Designing a minibinder against LptC

The target is the LPS export ABC transporter periplasmic protein LptC from Larkinella.

Target sequence: MRRTVFIFALLVASCSPRIRQEQMRMAPSQLLSRSSDVFRTEPGRPIKAVRSIFLNAKNLNVHYLDGQSEIVPRNEVWGYSDKKGRIYRLYKRAQYEVVNVGDVITYEQQSTQNTLVGSQTTVTNVIETFYSKTLDSKIFSSRKKALQDLAGL

Starting binder: SMREMVAMSARALRRAKKKAPEMSVEDAYEDVMSLYREVRSNLNLFPPSPEKEAILEAYRAYLRYLERLMQ

In silico complex, binder last:
């Protein structure tokens, strides 16, 4: 019975947002069919890359570690994890790294900006932050808009 | 080929314009901006040409129009 009390305490702790966020990092190099798969610990077929097909809103090209590739419908893929366990949500033709799960989901996206300085082009990398109410809801650039998003419920 | 990509980009813009009345202006802007970024990234793998610049300008012109509607 004393061991059962310890197990109940762990279950209560596992419901907190911080514990769920930590559990998102358990399966690297995976295709994630649904948002709940970010908590999955059982590894599936390892992937090498997920690549877009130019202006194809219906399908993705998935490359597996074994060298094979597959065309997969976009509506069967929520996102993927890379070899370092970083989790990316695929949304409206872009990839967003999930960096925090709390009152809102927080994402980062790295982009390149070209700036003219005199006659020279300077290339810089910019990290932008984005938000959604849930792992399945609309992504906003404003935390306030994501918090207020009733459609995400 | 570049010519095929330009043709696909033009069709994608026409389709996006057709869908825009069915959504908020903000959502339409986000959709077209997403398309523009993809088109620009892929077409910038090719040397400059009038065809490439014309389609990129068509996207930018429509984005400016949508920006005006949001103000």
């Amino acid at each position: 019975m004393r061991r059962t009390v310890f197990i109940f305490a762990l279950l209560v702790a596992s419901c907190s947002p911080r514990i769920r966020q930590e559990q998102m990092r358990m399966a690297p190099s995976q295709l994630l069919s649904r948002s709940s798969d970010v908590f999955r610990t059982e590894p599936g077929r390892p992937i090498k890359a997920v690549r877009s097909i130019f202006l194809n809103a219906k399908n993705l090209n998935v490359h597996y570690l074994d060298g094979q590739s597959e065309i997969v419908p976009r509506n069967e893929v929520w996102g993927y994890s890379d070899k370092k366990g970083r989790i990316y949500r695929l949304y409206k033709r872009a990839q967003y790294e999930v960096v925090n799960v709390g009152d809102v989901i927080t994402y980062e996206q790295q982009s390149t900006q070209n700036t003219l300085v005199g006659s020279q082009t300077t290339v810089t990398n910019v990290i932008e932050t984005f938000y959604s109410k849930t792992l399945d809801s609309k992504i906003f650039s404003s935390r306030k808009k994501a918090l207020q998003d009733l459609a995400g419920l | 080929s570049m010519r095929e990509m330009v043709a696909m980009s033009a069709r994608a813009l026409r389709r996006a314009k057709k869908k825009a009345p069915e959504m908020s202006v903000e959502d339409a802007y986000e959709d077209v901006m997403s398309l523009y970024r993809e088109v620009r990234s892929n077409l910038n793998l090719f040397p400059p040409s009038p065809e490439k610049e014309a389609i990129l300008e068509a996207y930018r012109a429509y984005l400016r129009y949508l920006e005006r509607l949001m103000q």

Every structure and binding outcome here is computed rather than measured.

Is threonine in place of the binder's Ser34 tolerated without loss of affinity? Yes, predicted affinity is about unchanged. Ser34, on helix 2, hydrogen-bonds to the backbone of the target's Lys92, whereas threonine only grazes Lys92, Ala94 and Tyr96. That bond seems dispensable. The starting design remains the incumbent, the best so far.

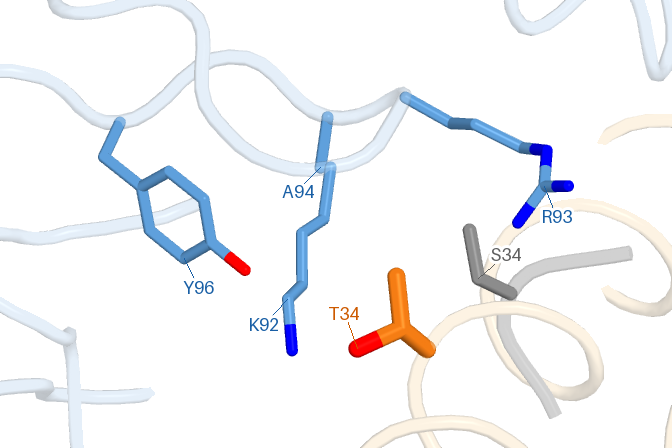
Threonine (new, orange) in place of Ser34 (old, gray), near target Lys92, Arg93, Ala94 and Tyr96 (blue). In every panel, a dashed line is a polar contact in that particular model; the text goes by what most predictions agree on, which may be fewer bonds.

Had the binder carried tyrosine in place of Met5 and leucine in place of Ser9, would it hold on more firmly? No, far less firmly, by prediction. On helix 1, Met5 rests against the target's Phe54, and Ser9 skims Phe54 and Leu55. The candidate cannot be placed reliably and is dropped. Added bulk may crowd this hydrophobic patch, though neither mutation is tested alone.

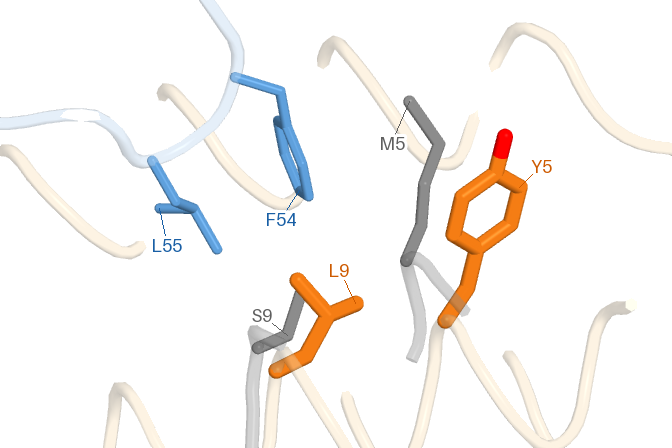
Tyrosine at 5 and leucine at 9, laid onto the earlier pose beside target Phe54 and Leu55.

Is alanine in place of Glu38 predicted to improve on the incumbent? No, it is a large step backward. From helix 2, Glu38 lies against the target's Phe54 and Leu55, hydrogen-bonds to the Leu55 backbone and forms a salt bridge with Arg93. Alanine has neither the reach nor the charge, which probably explains why no dependable binding mode emerges. Glu38 stays.

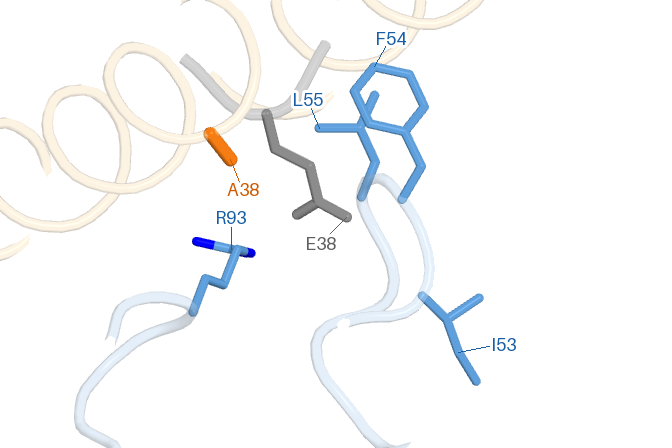
Alanine in place of Glu38, with target Phe54, Leu55 and Arg93.

How would tryptophan in place of Met5, with aspartate in place of Glu38, change the interaction? It is predicted to weaken it greatly. No convincing complex forms, and both mutations are discarded. Aspartate keeps the charge but is a carbon shorter, perhaps too short for the target's Leu55 and Arg93. Tryptophan could equally be crowding Phe54.

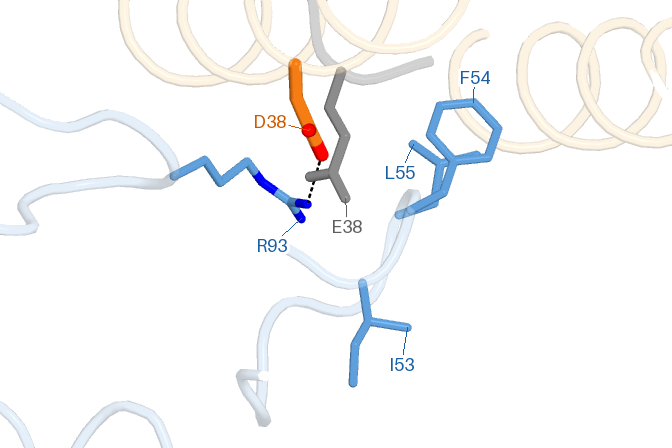
Aspartate in place of Glu38, with target Phe54, Leu55 and Arg93.

If we put arginine in place of Glu30 and alanine in place of Asn42, does the binder hold on any differently? Yes, its modelled hold is far weaker. The placement becomes uncertain, so the incumbent stands. Both sites are on helix 2. Glu30 sits at the fringe of the target's Lys92 and Lys138, which could repel arginine, while alanine may lose Asn42's packing against Phe54.

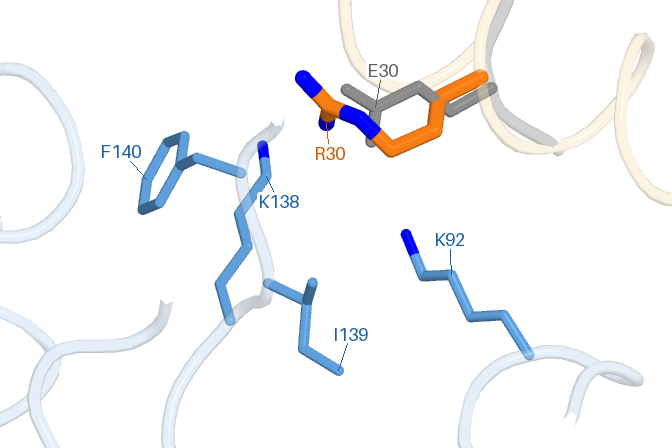
Arginine in place of Glu30, laid onto the earlier pose near target Lys92 and Lys138.

Are isoleucine in place of Leu35 and aspartate in place of Ser41 tolerated? Yes, and predicted affinity improves greatly. On helix 2, Ile35 leans on the target's Arg93 as leucine did. Ser41 had no stable partner, but Asp41 packs against Ser111 and hydrogen-bonds to Thr112, including its backbone. The binder's Arg40 and Asn44 now engage Thr112 too, while Asp31 and Ser34 release Lys92. The new network on this target strand plausibly outweighs those losses, although credit belongs to the pair. This candidate becomes the incumbent.

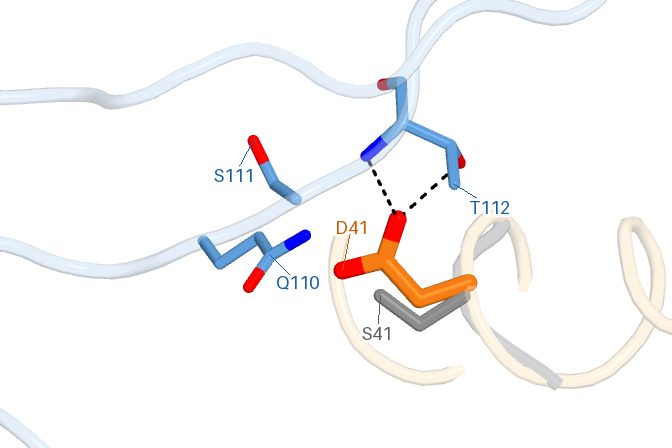
Aspartate in place of Ser41 beside target Ser111 and Thr112, with the old binder laid onto the new pose.

Would phenylalanine in place of Asn42 give a firmer hold? No, the computed hold is much weaker. The ring keeps asparagine's contact with the target's Phe54 and adds Ser52, but the binder's Arg40 and Asp41 lose their bonds to the Thr112 backbone, and Asp41 leaves Ser111. The bulkier residue may lever helix 2 off that strand. Asn42 is retained.

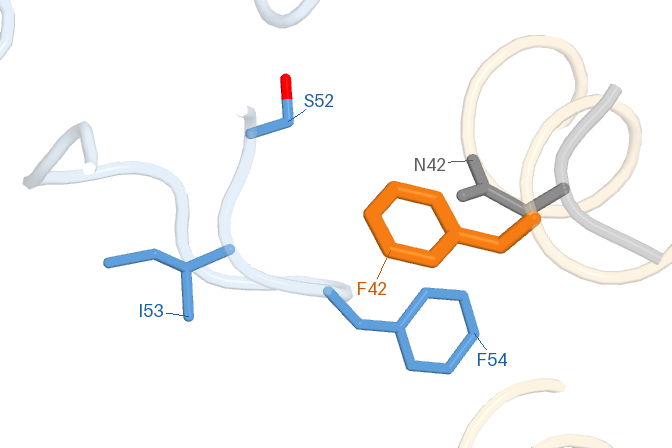
Phenylalanine in place of Asn42, with target Ser52, Ile53 and Phe54.

Do valine in place of Met5 and threonine in place of Asn44 improve on the incumbent? No, they are a major predicted setback. Valine still meets the target's Phe54, and the binder's Ala12 gains contact with Leu55. But Asn44, on helix 2, hydrogen-bonded to Thr112 and Asn114 and packed against Thr112 and Val123, and threonine sustains none of this. The binder's Arg37, Arg40 and Asp41 also shed contacts. Losing the amide is the likelier cause, though it is not isolated. Neither mutation is kept.

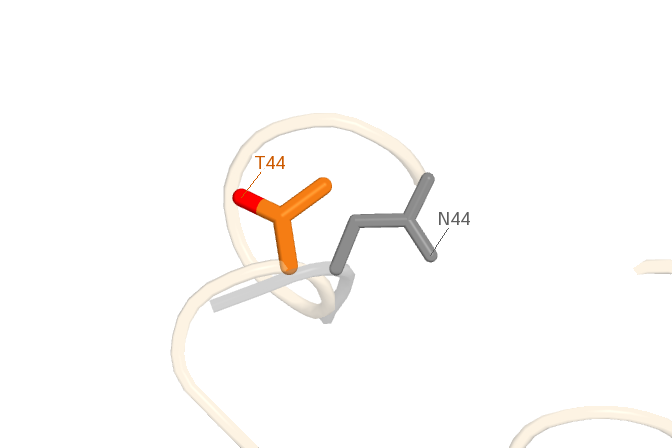
Threonine in place of Asn44, with the old binder laid onto the new pose and no target residue close enough to draw.

What would isoleucine in place of Met5 and glutamate in place of Arg40 do to the interaction? They would weaken it sharply, the prediction says. Isoleucine preserves the Phe54 contact. Arg40 packed against the target's Thr112, bonded to its backbone and paired with Glu128, whereas glutamate finds no lasting partner. The binder shifts, and its Glu30 gains a salt bridge to Lys92, but Arg37 and Asp41 lose contacts. Repulsion from Glu128 is a reasonable suspect, though Met5 changes too. The incumbent stays.

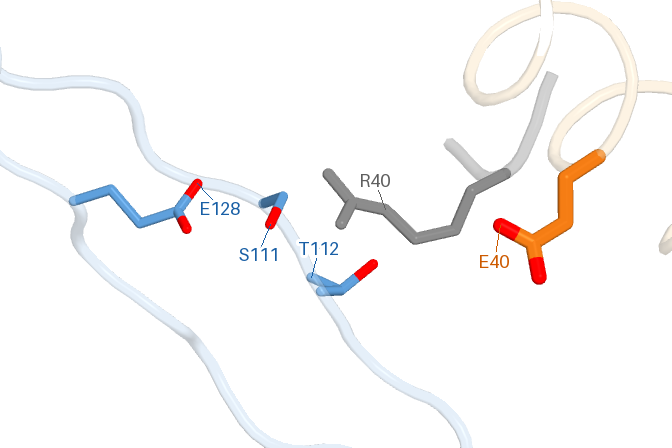
Glutamate in place of Arg40, with target Ser111, Thr112 and Glu128.

With glutamate in place of Val39, does the binder hold on differently? Yes, it is expected to lose much of its hold. Val39, on helix 2, nestles against the target's Phe54 and Leu55, and with glutamate no trustworthy arrangement is found. Burying a charge against these greasy side chains is probably too costly, so valine remains.

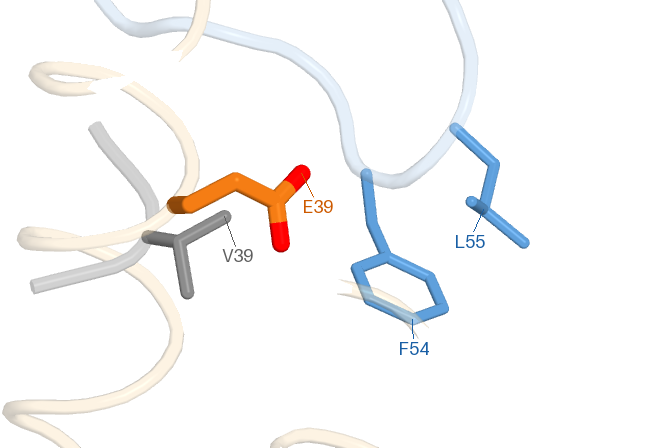
Glutamate in place of Val39, with target Phe54 and Leu55.

Is aspartate in place of Glu30 tolerated? Yes, and predicted affinity even improves. In the incumbent, Glu30 forms a salt bridge with the target's Lys138, and aspartate does the same. A shorter side chain may give up less flexibility on pairing, but the contacts themselves do not explain the gain. Asp30 is carried forward in the new incumbent.

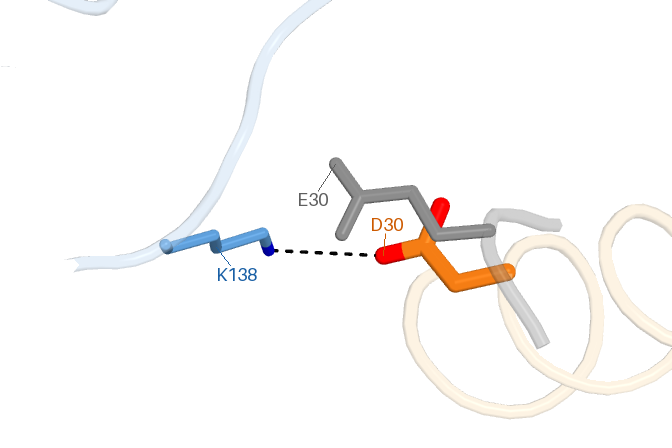
Aspartate in place of Glu30, with target Lys138.

Had the binder carried aspartate in place of Arg37, would it grip more firmly? No, far less firmly in the prediction. From helix 2, Arg37 hydrogen-bonds to the target's Gln109, pairs with Glu128 and lies against Phe130. Aspartate keeps none of these, and the binder's Arg40 and Asp41 slip from the Thr112 backbone. This site appears to need a long, positive side chain, and Arg37 stays.

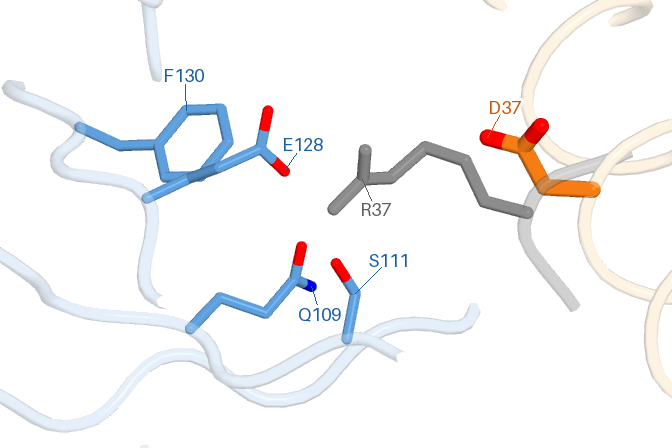
Aspartate in place of Arg37, with target Gln109, Glu128 and Phe130.

Are glutamate in place of Arg3 and alanine in place of Glu51 a predicted improvement? No, the candidate is roughly equal. These positions, on helices 1 and 3, make no persistent contact with the target before or after, which presumably is why changing their charges matters so little. The incumbent is unchanged.

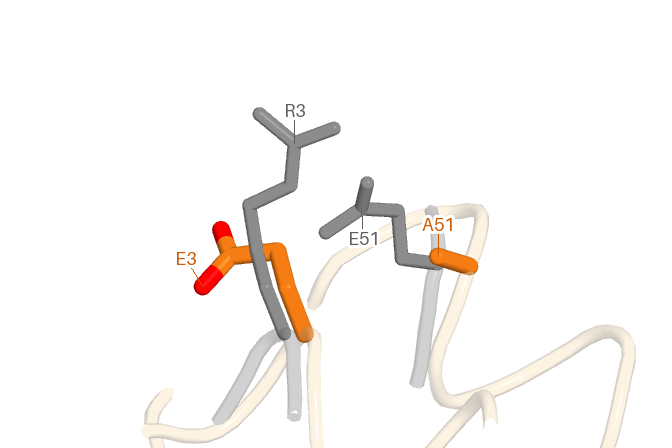
Glutamate at 3 and alanine at 51, with no target residue close enough to draw.

How would lysine in place of Arg15 change the interaction? By prediction, it likely wouldn't. This helix 1 position keeps its positive charge, and neither side chain settles against the target. The mutation is not adopted.

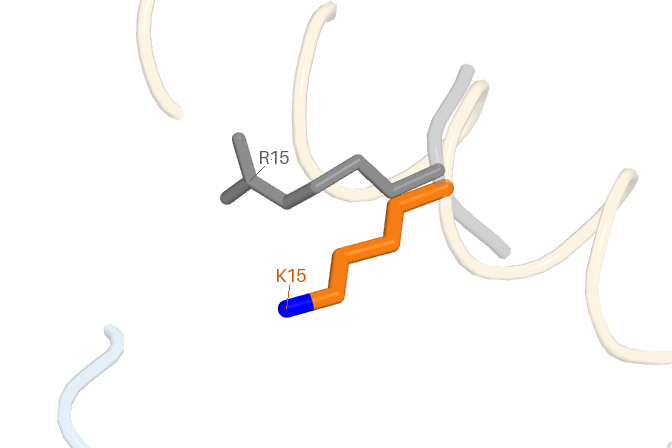
Lysine in place of Arg15, with no target residue close enough to draw.

If we swap in tryptophan in place of Glu38 and glutamine in place of Pro48, does the hold change? Yes, it is predicted to weaken. Tryptophan covers the target's Phe54, Leu55, Asn56 and Arg93 but forfeits the backbone hydrogen bond and salt bridge, while the binder's Asp31 and Ser34 take up Arg93. In a binder loop, Gln48 presses on Thr121, which proline only brushed, and the binder's Glu53 loses that contact. Extra packing may not repay glutamate's polar bonds, though either mutation could be responsible. Both are set aside.

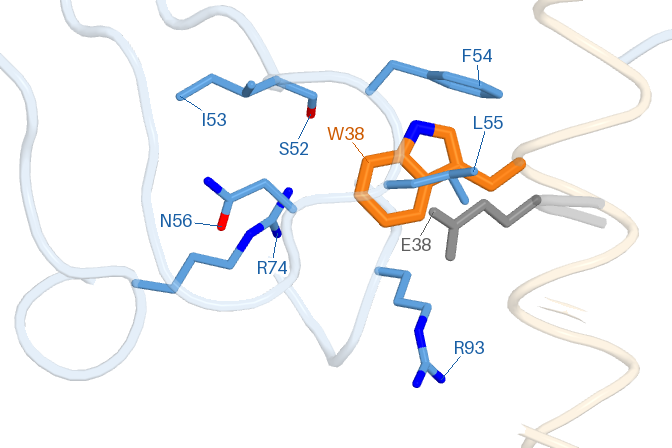
Tryptophan in place of Glu38, with target Phe54, Leu55, Asn56 and Arg93.

Are lysine in place of Arg15 and lysine in place of Phe46 tolerated? Yes, with predicted affinity about the same. Neither position 15 nor loop position 46 engages the target steadily, before or after. The binder's Met8 and Ala12 gain contact with Leu55, and Ser34 bonds to the Lys92 backbone, without evident benefit. The incumbent remains.

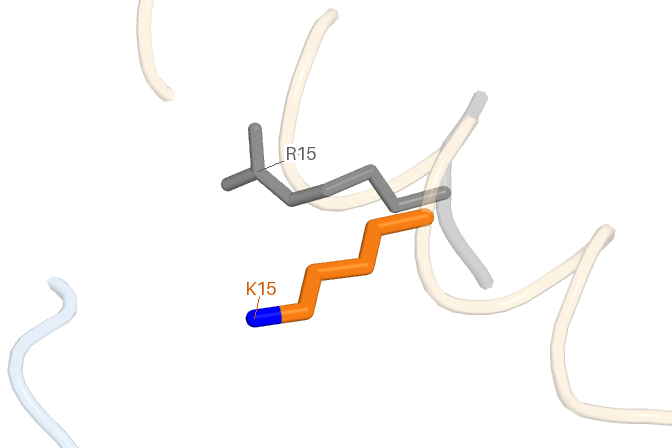
Lysine in place of Arg15, with no target residue near enough to be shown.

The best design overall carries Asp30, Ile35 and Asp41. Its interface is confidently modelled, and it is predicted to bind far better than the start.

Final binder: SMREMVAMSARALRRAKKKAPEMSVEDAYDDVMSIYREVRDNLNLFPPSPEKEAILEAYRAYLRYLERLMQ

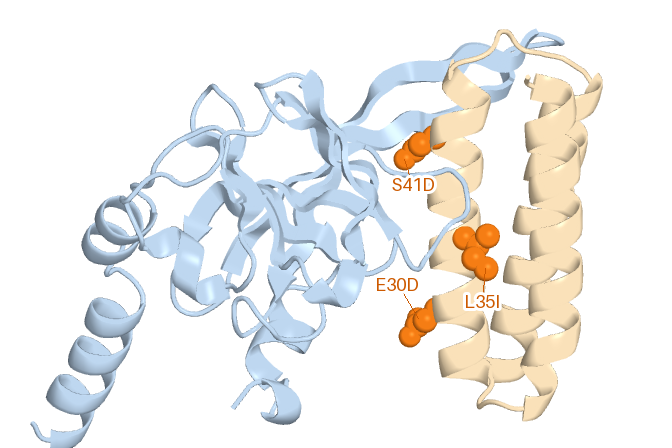
The final complex, with the target pale blue, the binder pale orange and side chains that differ from the start as orange spheres.

So what does this target want? The predictions favor an interface carried mainly by helix 2. At the target's Phe54 and Leu55, they favor hydrophobic Val39 and compact Asn42, supported by Met5 and Met8 from helix 1. Glu38 supplies the length and charge to bond with both the Leu55 backbone and Arg93, against which Ile35 packs. Along the target's strands, they favor long, positive Arg37 and Arg40 near Glu128, with Asp41 and Asn44 hydrogen-bonding to Thr112. A short acid at binder position 30 suits Lys138.

The predictions argue against a charge at binder position 39, an aromatic ring at 42, an acid at 37 and cutting Glu38 back to alanine. Evidence from paired mutations also cautions against an acid at 40, threonine at 44, arginine at 30, aspartate or tryptophan at 38, and replacing Met5. Positions 3, 15, 34, 46 and 51 accept the changes tried, with little predicted effect.